# Variants of a minibinder against Ribonuclease 3

The target was Ribonuclease 3 from Peptoniphilaceae.

Target sequence: MDFTILEEKIGIHFKDKSLLEAAFTHKTYAKEHNTNSYERLEFLGDSVLNFIVGDYLFHRGRYNEGMLTKYRSAFVREKSLKRAARDLNLSDFLLMGTELRRDEKYNVQIDDLYEALVAAIYLDRGFESAKYFVEKTLLQYDVTIDDDYKSRVQEIMQKRYRDNVLSYTTHEINPAALGNEDRFEAEVWISGKRLAAGRGRNKKSAENSAAEALIEKIDHGEV

Starting binder sequence: QYTESEAKFLYLQQLDLIKKLYEYGQELAKESGSESYQAFVRKQLEAIFKRAKDTVKNSPAFGKKRAAYLKQVNDLEKKMLGQ

A model of the two together, with the target as the first chain:
């Protein structure tokens, strides 16, 4: 397969085209053609990606270690990588075996392709090229860490309601809850108006859930 | 200015990449026809070792521990690359 369209899209041209092809080679195709599949590149790509994102966060701002860890995790989680892979149409370049290619219900893990591609770029072109790719295709997204929801929503609502602060009320909905069952419900209020609610195993997680729900309402124009 | 834990955050990720890149190269060595990929692996190992040493050298937050961190990365490089 000629990957020239992809290389032009990402602005990176491989010295060894077989490495790029391996990043898009499903194991079913590899078996049929006696070639390498993307699994080992994906394994390496997890580590390359974590380092690139960690390096970016370390040098960009003054985060404490806890925030460095939480933001790195947010950028590299499955949801973020799937978004990057979708925006690049990476599945269009996937080489699948004959039987699998005909299976319309097969669900490709496109986040694996993103990781494999990062590893391939790193091996072929080095750190700076891989960093350029990740910065362009992933690090431009806005991400939110769980502990930041309350702070984000407070900032947003203070711009709208200068003199008022959000308040949370929490009540126990299942006193007998054990393990991972939701035990608390929190509600977030401004000036006597209930804006959103959330549930959690403890008061803190319920409040975080309520804040997340409020952000979703704001994003959809409902508040 | 970064704290020791912040500087260590970056150093530990470099070490994780070093170890996984080395493992990747060891798996490639079991396959015939993998010689060009092995060359790429060695080139990137040399580069990431240099970065890890530079991170330790350029991080005053490590203070008295800097010599120990440099020894750690130098010993690992000698074991993995024979340098």
């Amino acid at each position: 397969m000629d990957f020239t369209i992809l290389e032009e899209k990402i602005g990176i041209h491989f010295k060894d085209k077989s490495l790029l092809e391996a990043a898009f080679t499903h194991k079913t195709y590899a078996k049929e053609h006696n070639t390498n599949s993307y699994e080992r590149l994906e394994f390496l790509g997890d580590s390359v990606l974590n380092f690139i994102v960690g390096d970016y966060l370390f040098h960009r701002g003054r985060y404490n270690e806890g925030m460095l860890t939480k933001y790195r995790s947010a950028f590299v989680r499955e949801k973020s990588l799937k978004r990057a892979a979708r925006d690049l149409n990476l599945s269009d370049f996937l080489l699948m075996g004959t039987e699998l290619r005909r299976d319309e219900k097969y669900n490709v893990q496109i986040d694996d392709l993103y990781e494999a591609l990062v590893a391939a770029i790193y091996l072929d072109r080095g750190f700076e090229s891989a960093k350029y790719f990740v910065e362009k295709t992933l690090l431009q997204y806005d991400v939110t860490i769980d502990d930041d929801y309350k702070s984000r929503v407070q900032e947003i609502m203070q711009k709208r309601y200068r003199d008022n602060v959000l308040s949370y009320t929490t009540h126990e909905i299942n006193p007998a809850a054990l393990g991972n069952e939701d035990r608390f419900e929190a509600e977030v209020w401004i000036s006597g108006k209930r804006l959103a609610a959330g549930r959690g195993r403890n008061k803190k997680s319920a409040e975080n859930s309520a804040a997340e729900a409020l952000i979703e309402k704001i994003d959809h124009g409902e508040v | 200015q970064y704290t020791e834990s912040e500087a260590k955050f970056l150093y530990l990720q470099q070490l994780d990449l070093i170890k996984k890149l080395y493992e990747y190269g060891q798996e490639l060595a079991k396959e015939s026809g993998s010689e060009s990929y092995q060359a790429f692996v060695r080139k990137q190992l040399e580069a990431i070792f240099k970065r890890a040493k530079d991170t330790v050298k350029n991080s005053p937050a490590f203070g008295k521990k800097r010599a120990a961190y440099l020894k750690q990365v130098n010993d690992l490089e000698k074991k993995m690359l024979g340098q």

All structures and binding outcomes described here were computed rather than measured.

## Trial 1: p.Ser59Tyr

The change p.Ser59Tyr put a large aromatic side chain in a binder loop, where serine had made no lasting contact with the target. The modelled interaction became much weaker, and the starting sequence remained the working design. Tyr59 found no steady partner either, but the binder sat differently on the target. Local contacts did not explain the loss; the ring may have disturbed the binder's own shape.

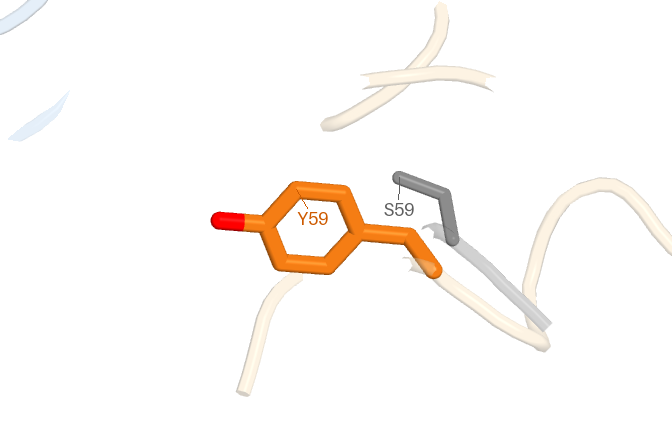
The change p.Ser59Tyr, with the earlier binder overlaid on the new pose, the old side chain gray and the new one orange; target residues, otherwise blue, were too distant to draw. Each close-up shows one of several predicted models, with close polar atoms joined by dashes; the discussion ignores those that don't recur across predictions.

## Trial 2: p.Gln44Ser

Gln44, in the binder's second helix, rested against target Tyr122 before p.Gln44Ser shortened it. This weakened the modelled interaction, and glutamine was retained. Ser44 still reached Tyr122, but the smaller side chain probably covered the ring less well.

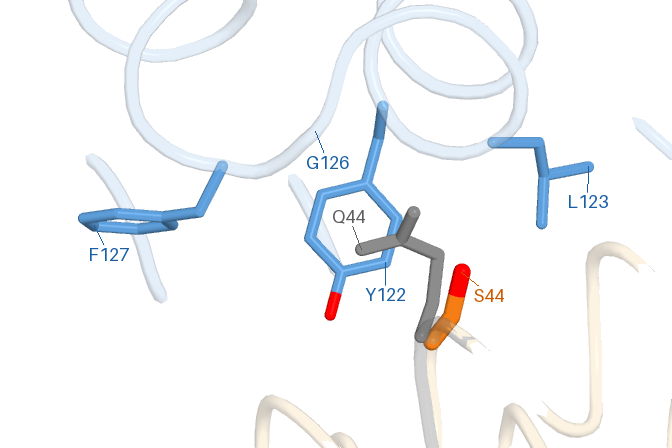
The change p.Gln44Ser beside target Tyr122, Leu123 and Phe127.

## Trial 3: p.Ser5Ala

Early in the binder's first helix, p.Ser5Ala removed the hydroxyl from a serine lying against target Glu65. The modelled interaction got stronger, and the variant became the working design. Ala5 kept that contact, while elsewhere binder Ser36 gained a hydrogen bond to target Asp16. Alanine favors helices more than serine does, so it may have steadied this segment without adding bulk.

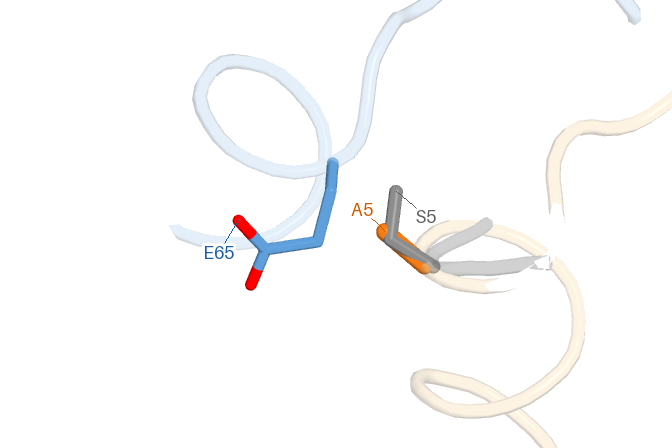
The change p.Ser5Ala next to target Glu65.

## Trial 4: p.Glu27Lys

With p.Glu27Lys, the charge was reversed at a first-helix binder position that had only grazed target Arg40. A much weaker modelled interaction followed, and the change was dropped. The variant could not be placed reliably on the target, so its contacts were unknown. Repulsion between lysine and Arg40 was a plausible cause, since charges act beyond touching distance.

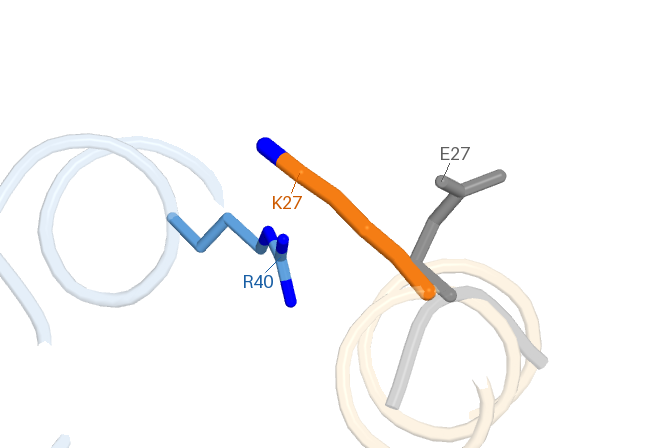
The change p.Glu27Lys near target Arg40, with the variant overlaid on the earlier design's pose.

## Trial 5: p.Arg51Leu

Arg51, in the binder's second helix, lay across target Phe51 and Phe127 and formed a salt bridge with target Glu128; p.Arg51Leu made it shorter, branched and neutral. The modelled interaction weakened sharply, so arginine stayed.

Leu51 touched only target Phe51. Binder Leu17 also left target Tyr122, and hydrogen bonds shifted: binder Ser36 lost target Asp16, while binder Tyr37 traded the backbone of target Ser18 for that aspartate. Leucine was probably too short to span both aromatic rings.

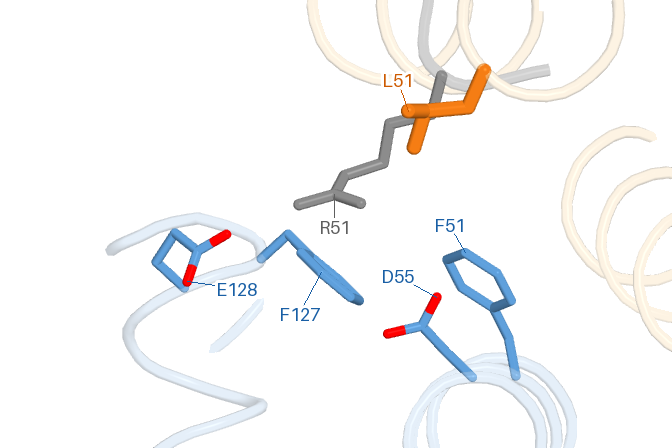
The change p.Arg51Leu among target Phe51, Phe127 and Glu128.

## Trial 6: p.Phe40Gly

The change p.Phe40Gly removed a ring from the binder's second helix that had touched target Asp16, Leu19, Leu123 and Asp124. The modelled interaction stayed about the same, and the working design kept phenylalanine. Gly40 only brushed Leu123, and binder Tyr37 lost a hydrogen bond to target Ser18. The ring apparently offered little net benefit, perhaps because it suited the leucines but not the acidic groups beside them.

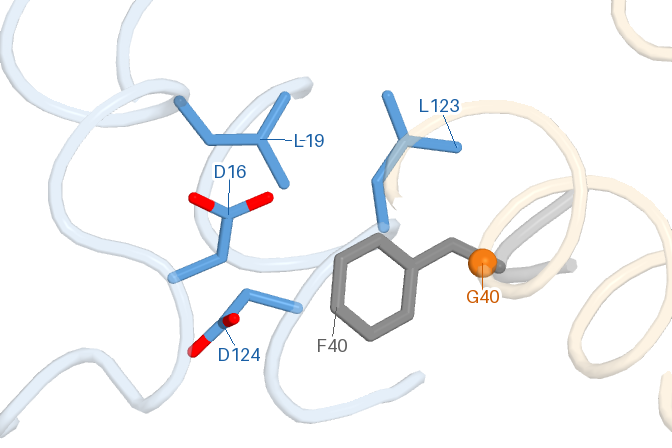
The change p.Phe40Gly facing target Asp16, Leu19, Leu123 and Asp124.

## Trial 7: p.Arg51Phe

In p.Arg51Phe, an aromatic ring replaced the binder arginine that spanned target Phe51 and Phe127 and paired with Glu128. The result was a far weaker modelled interaction, and the variant was set aside. The new ring met target Phe127 but lost target Phe51 and the salt bridge. As with leucine, hydrophobic character alone seemed insufficient, and a rigid ring probably could not follow arginine's path across this surface.

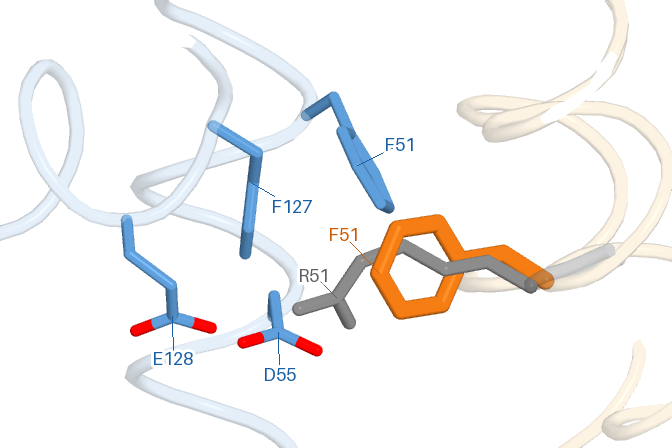
The change p.Arg51Phe with target Phe51, Phe127 and Glu128.

## Trial 8: p.Ala5Phe

Binder Ala5, which sat against target Glu65, was enlarged by p.Ala5Phe. This made the modelled interaction much weaker, and alanine was kept. Phe5 still touched Glu65, but binder Ser36 lost its hydrogen bond to target Asp16, and binder Phe40 parted from target Asp124. Together with the serine result, this suggested a tight site where extra bulk could shift the binder enough to disturb distant contacts.

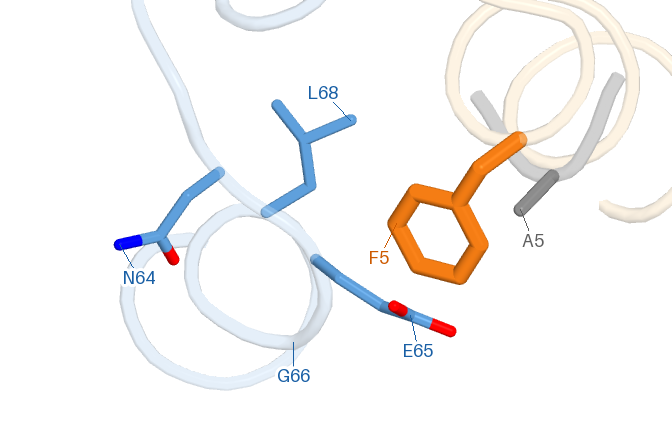
The change p.Ala5Phe beside target Asn64, Glu65 and Leu68.

## Trial 9: p.Asp16Lys

The binder's own Asp16, in the first helix, hydrogen-bonded to target Ser47, and p.Asp16Lys swapped it for a long, positive side chain. The modelled interaction got weaker, leaving the working design as it was.

Lys16 had no persistent partner. Binder Leu17 lost its backbone hydrogen bond to target Ser47 and its contact with target Tyr122, and the bond between binder Ser36 and target Asp16 also disappeared. The short carboxylate probably helped position the helix by accepting a hydrogen bond, which lysine's charged amine cannot do.

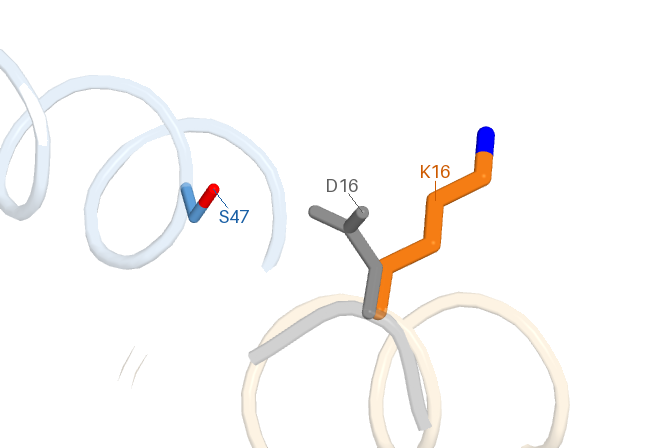
The binder change p.Asp16Lys near target Ser47.

## Trial 10: p.Gln13Leu

Gln13, in the binder's first helix, touched target Phe51 and Arg72 and hydrogen-bonded to the latter; p.Gln13Leu made it nonpolar. The modelled interaction strengthened, and the change joined p.Ser5Ala in the working design.

Leu13 gave up the hydrogen bond but kept both neighbors and added target Asn50. Nearby, target Ser47 gained a hydrogen bond from binder Lys20 and lost the one to the backbone of binder Leu17. Nonpolar packing against the target's Phe51 ring and Arg72 stem was likely worth more than the glutamine's polar contact.

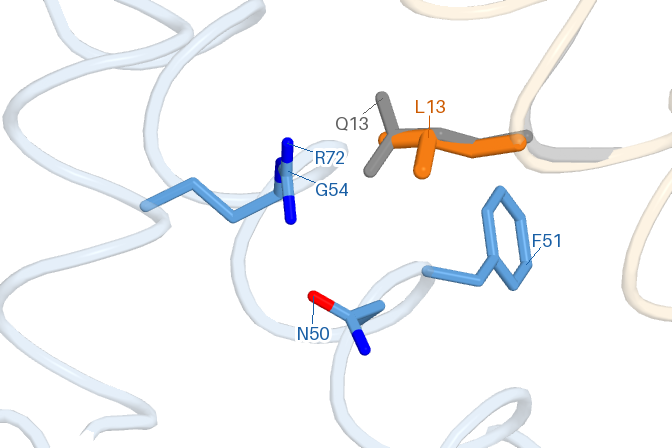
The change p.Gln13Leu among target Asn50, Phe51 and Arg72.

## Trial 11: p.Tyr2Phe

The change p.Tyr2Phe took the hydroxyl off a residue in the binder's N-terminal loop that leaned on target Phe58. Little changed in the strength of the modelled interaction, and tyrosine remained. Phe2 lay against the same target residue, which suggested that the ring supplied the contact and the hydroxyl was dispensable.

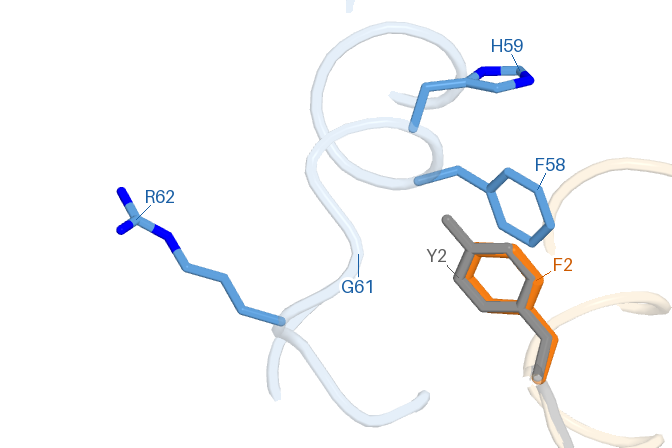
The change p.Tyr2Phe alongside target Phe58 and His59.

## Trial 12: p.Arg51Met

Binder Arg51 still contacted target Phe51, Phe127 and Glu128 when p.Arg51Met substituted an unbranched, neutral side chain. The modelled interaction held roughly steady, and the working design kept arginine. Met51 lacked the salt bridge but reached both target rings, whereas leucine and phenylalanine had each missed one of them. Spanning the rings with a long, flexible chain therefore appeared to matter more than charge, although those earlier variants did not carry p.Gln13Leu.

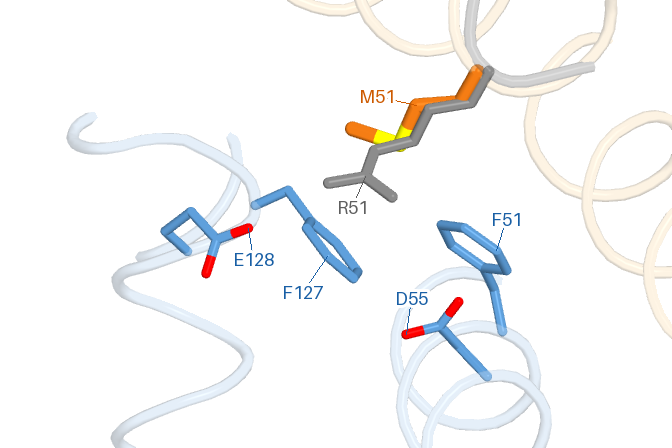
The change p.Arg51Met beside target Phe51, Phe127 and Glu128.

## Trial 13: p.Phe9Ser

Phe9, in the binder's first helix, nestled against target Gly54, Leu68 and Arg72 until p.Phe9Ser made it small and polar. The modelled interaction came out weaker, and the change was not carried forward. Ser9 made only glancing contact with target Glu65 and Leu68. The ring had probably filled the space over Gly54, which has no side chain, and serine left it open.

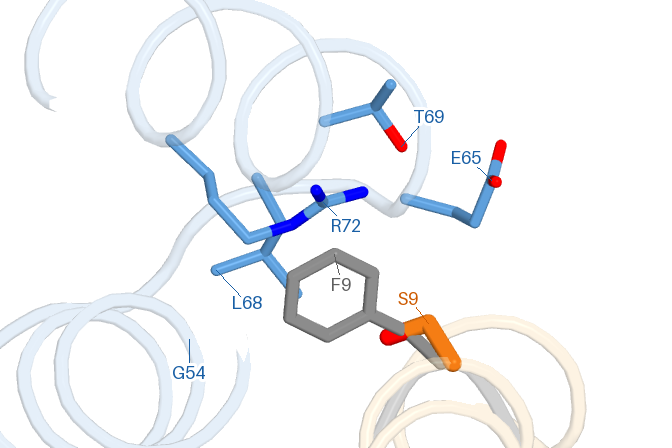
The change p.Phe9Ser with target Gly54, Glu65, Leu68 and Arg72.

## Trial 14: p.Phe40Lys

In the working design, binder Phe40 now touched only target Leu123, and p.Phe40Lys replaced it with a flexible, positive side chain. This gave a stronger modelled interaction, and the change was adopted. Lys40 lay along target Asp16, Leu19 and Leu123 and formed a salt bridge with target Asp124. Lysine seemed to match this mixed patch as neither phenylalanine nor glycine could, offering a hydrocarbon stem to the leucines and a charged tip to the acid.

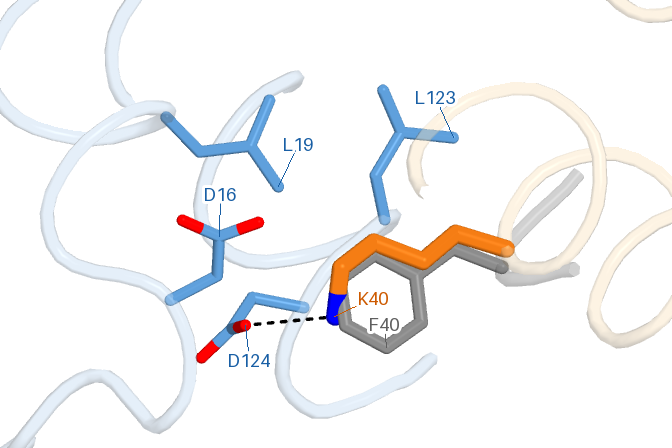
The change p.Phe40Lys among target Asp16, Leu19, Leu123 and Asp124.

## Trial 15: p.Tyr24Val

Tyr24, in the binder's first helix, covered target Arg40, Leu41, Leu44 and Leu123; p.Tyr24Val put a small, branched residue there. The modelled interaction was about as strong as before, and tyrosine was retained.

Val24 touched target Arg40 and Phe43. Binder Leu21 gained contact with target Tyr122, while target Arg40 acquired a salt bridge with binder Glu27 and packing from binder Leu28. Binder Tyr37, however, lost its hydrogen bonds to target Ser18 and Leu19. These gains and losses may have cancelled out.

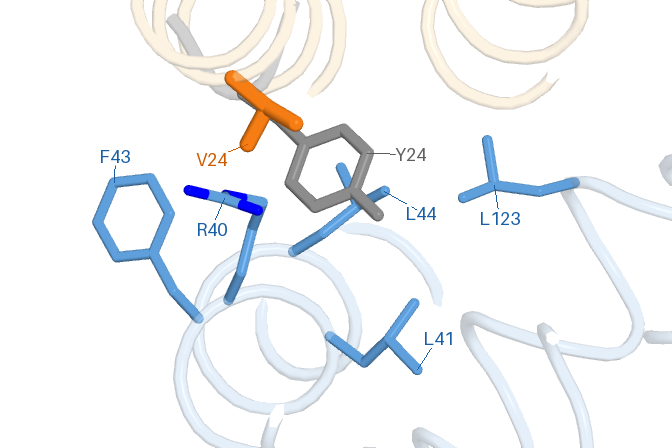
The change p.Tyr24Val facing target Arg40, Leu41, Phe43, Leu44 and Leu123.

## The final design

The best design of the series carried p.Ser5Ala/p.Gln13Leu/p.Phe40Lys. Its modelled interaction was much stronger than that of the starting binder, and its interface was predicted with confidence.

Final binder sequence: QYTEAEAKFLYLLQLDLIKKLYEYGQELAKESGSESYQAKVRKQLEAIFKRAKDTVKNSPAFGKKRAAYLKQVNDLEKKMLGQ

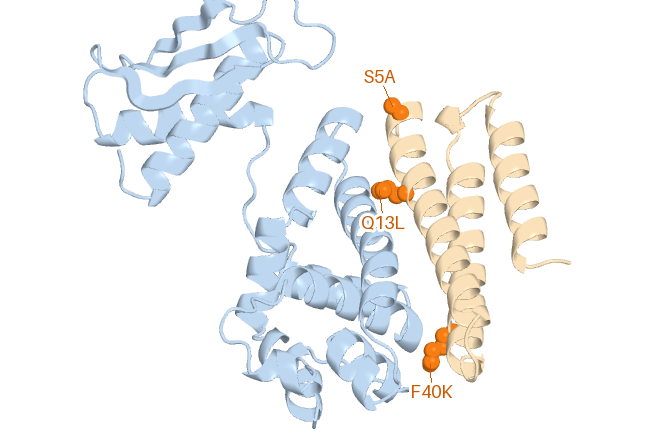
The whole final complex, with the target pale blue, the binder pale orange and the side chains of p.Ser5Ala/p.Gln13Leu/p.Phe40Lys as orange spheres.

## What the predictions favored

The predictions favored a largely nonpolar first-helix face around target Phe51. Binder Leu10, Leu13 and Leu17 met that ring, joined by Ile48 from the second helix, though of these only position 13 was varied, with leucine preferred to glutamine. Nearby, the binder did best with a small, helix-forming alanine at 5, a large ring at 9 and an aspartate at 16 to hydrogen-bond with target Ser47.

On the second helix, the predictions favored long, flexible side chains: lysine at binder position 40 to pair with target Asp124, glutamine over serine at 44 against target Tyr122, and arginine or methionine at 51 to span target Phe51 and Phe127. Elsewhere, binder position 2 tolerated phenylalanine and 24 tolerated valine.

The binder changes most worth avoiding, by predicted cost, were phenylalanine at 5, lysine at 27 near target Arg40, leucine or phenylalanine at 51, and tyrosine at 59, even though that loop position had no steady target contact. Serine at 9 or 44 and lysine at 16 carried smaller but clear predicted penalties.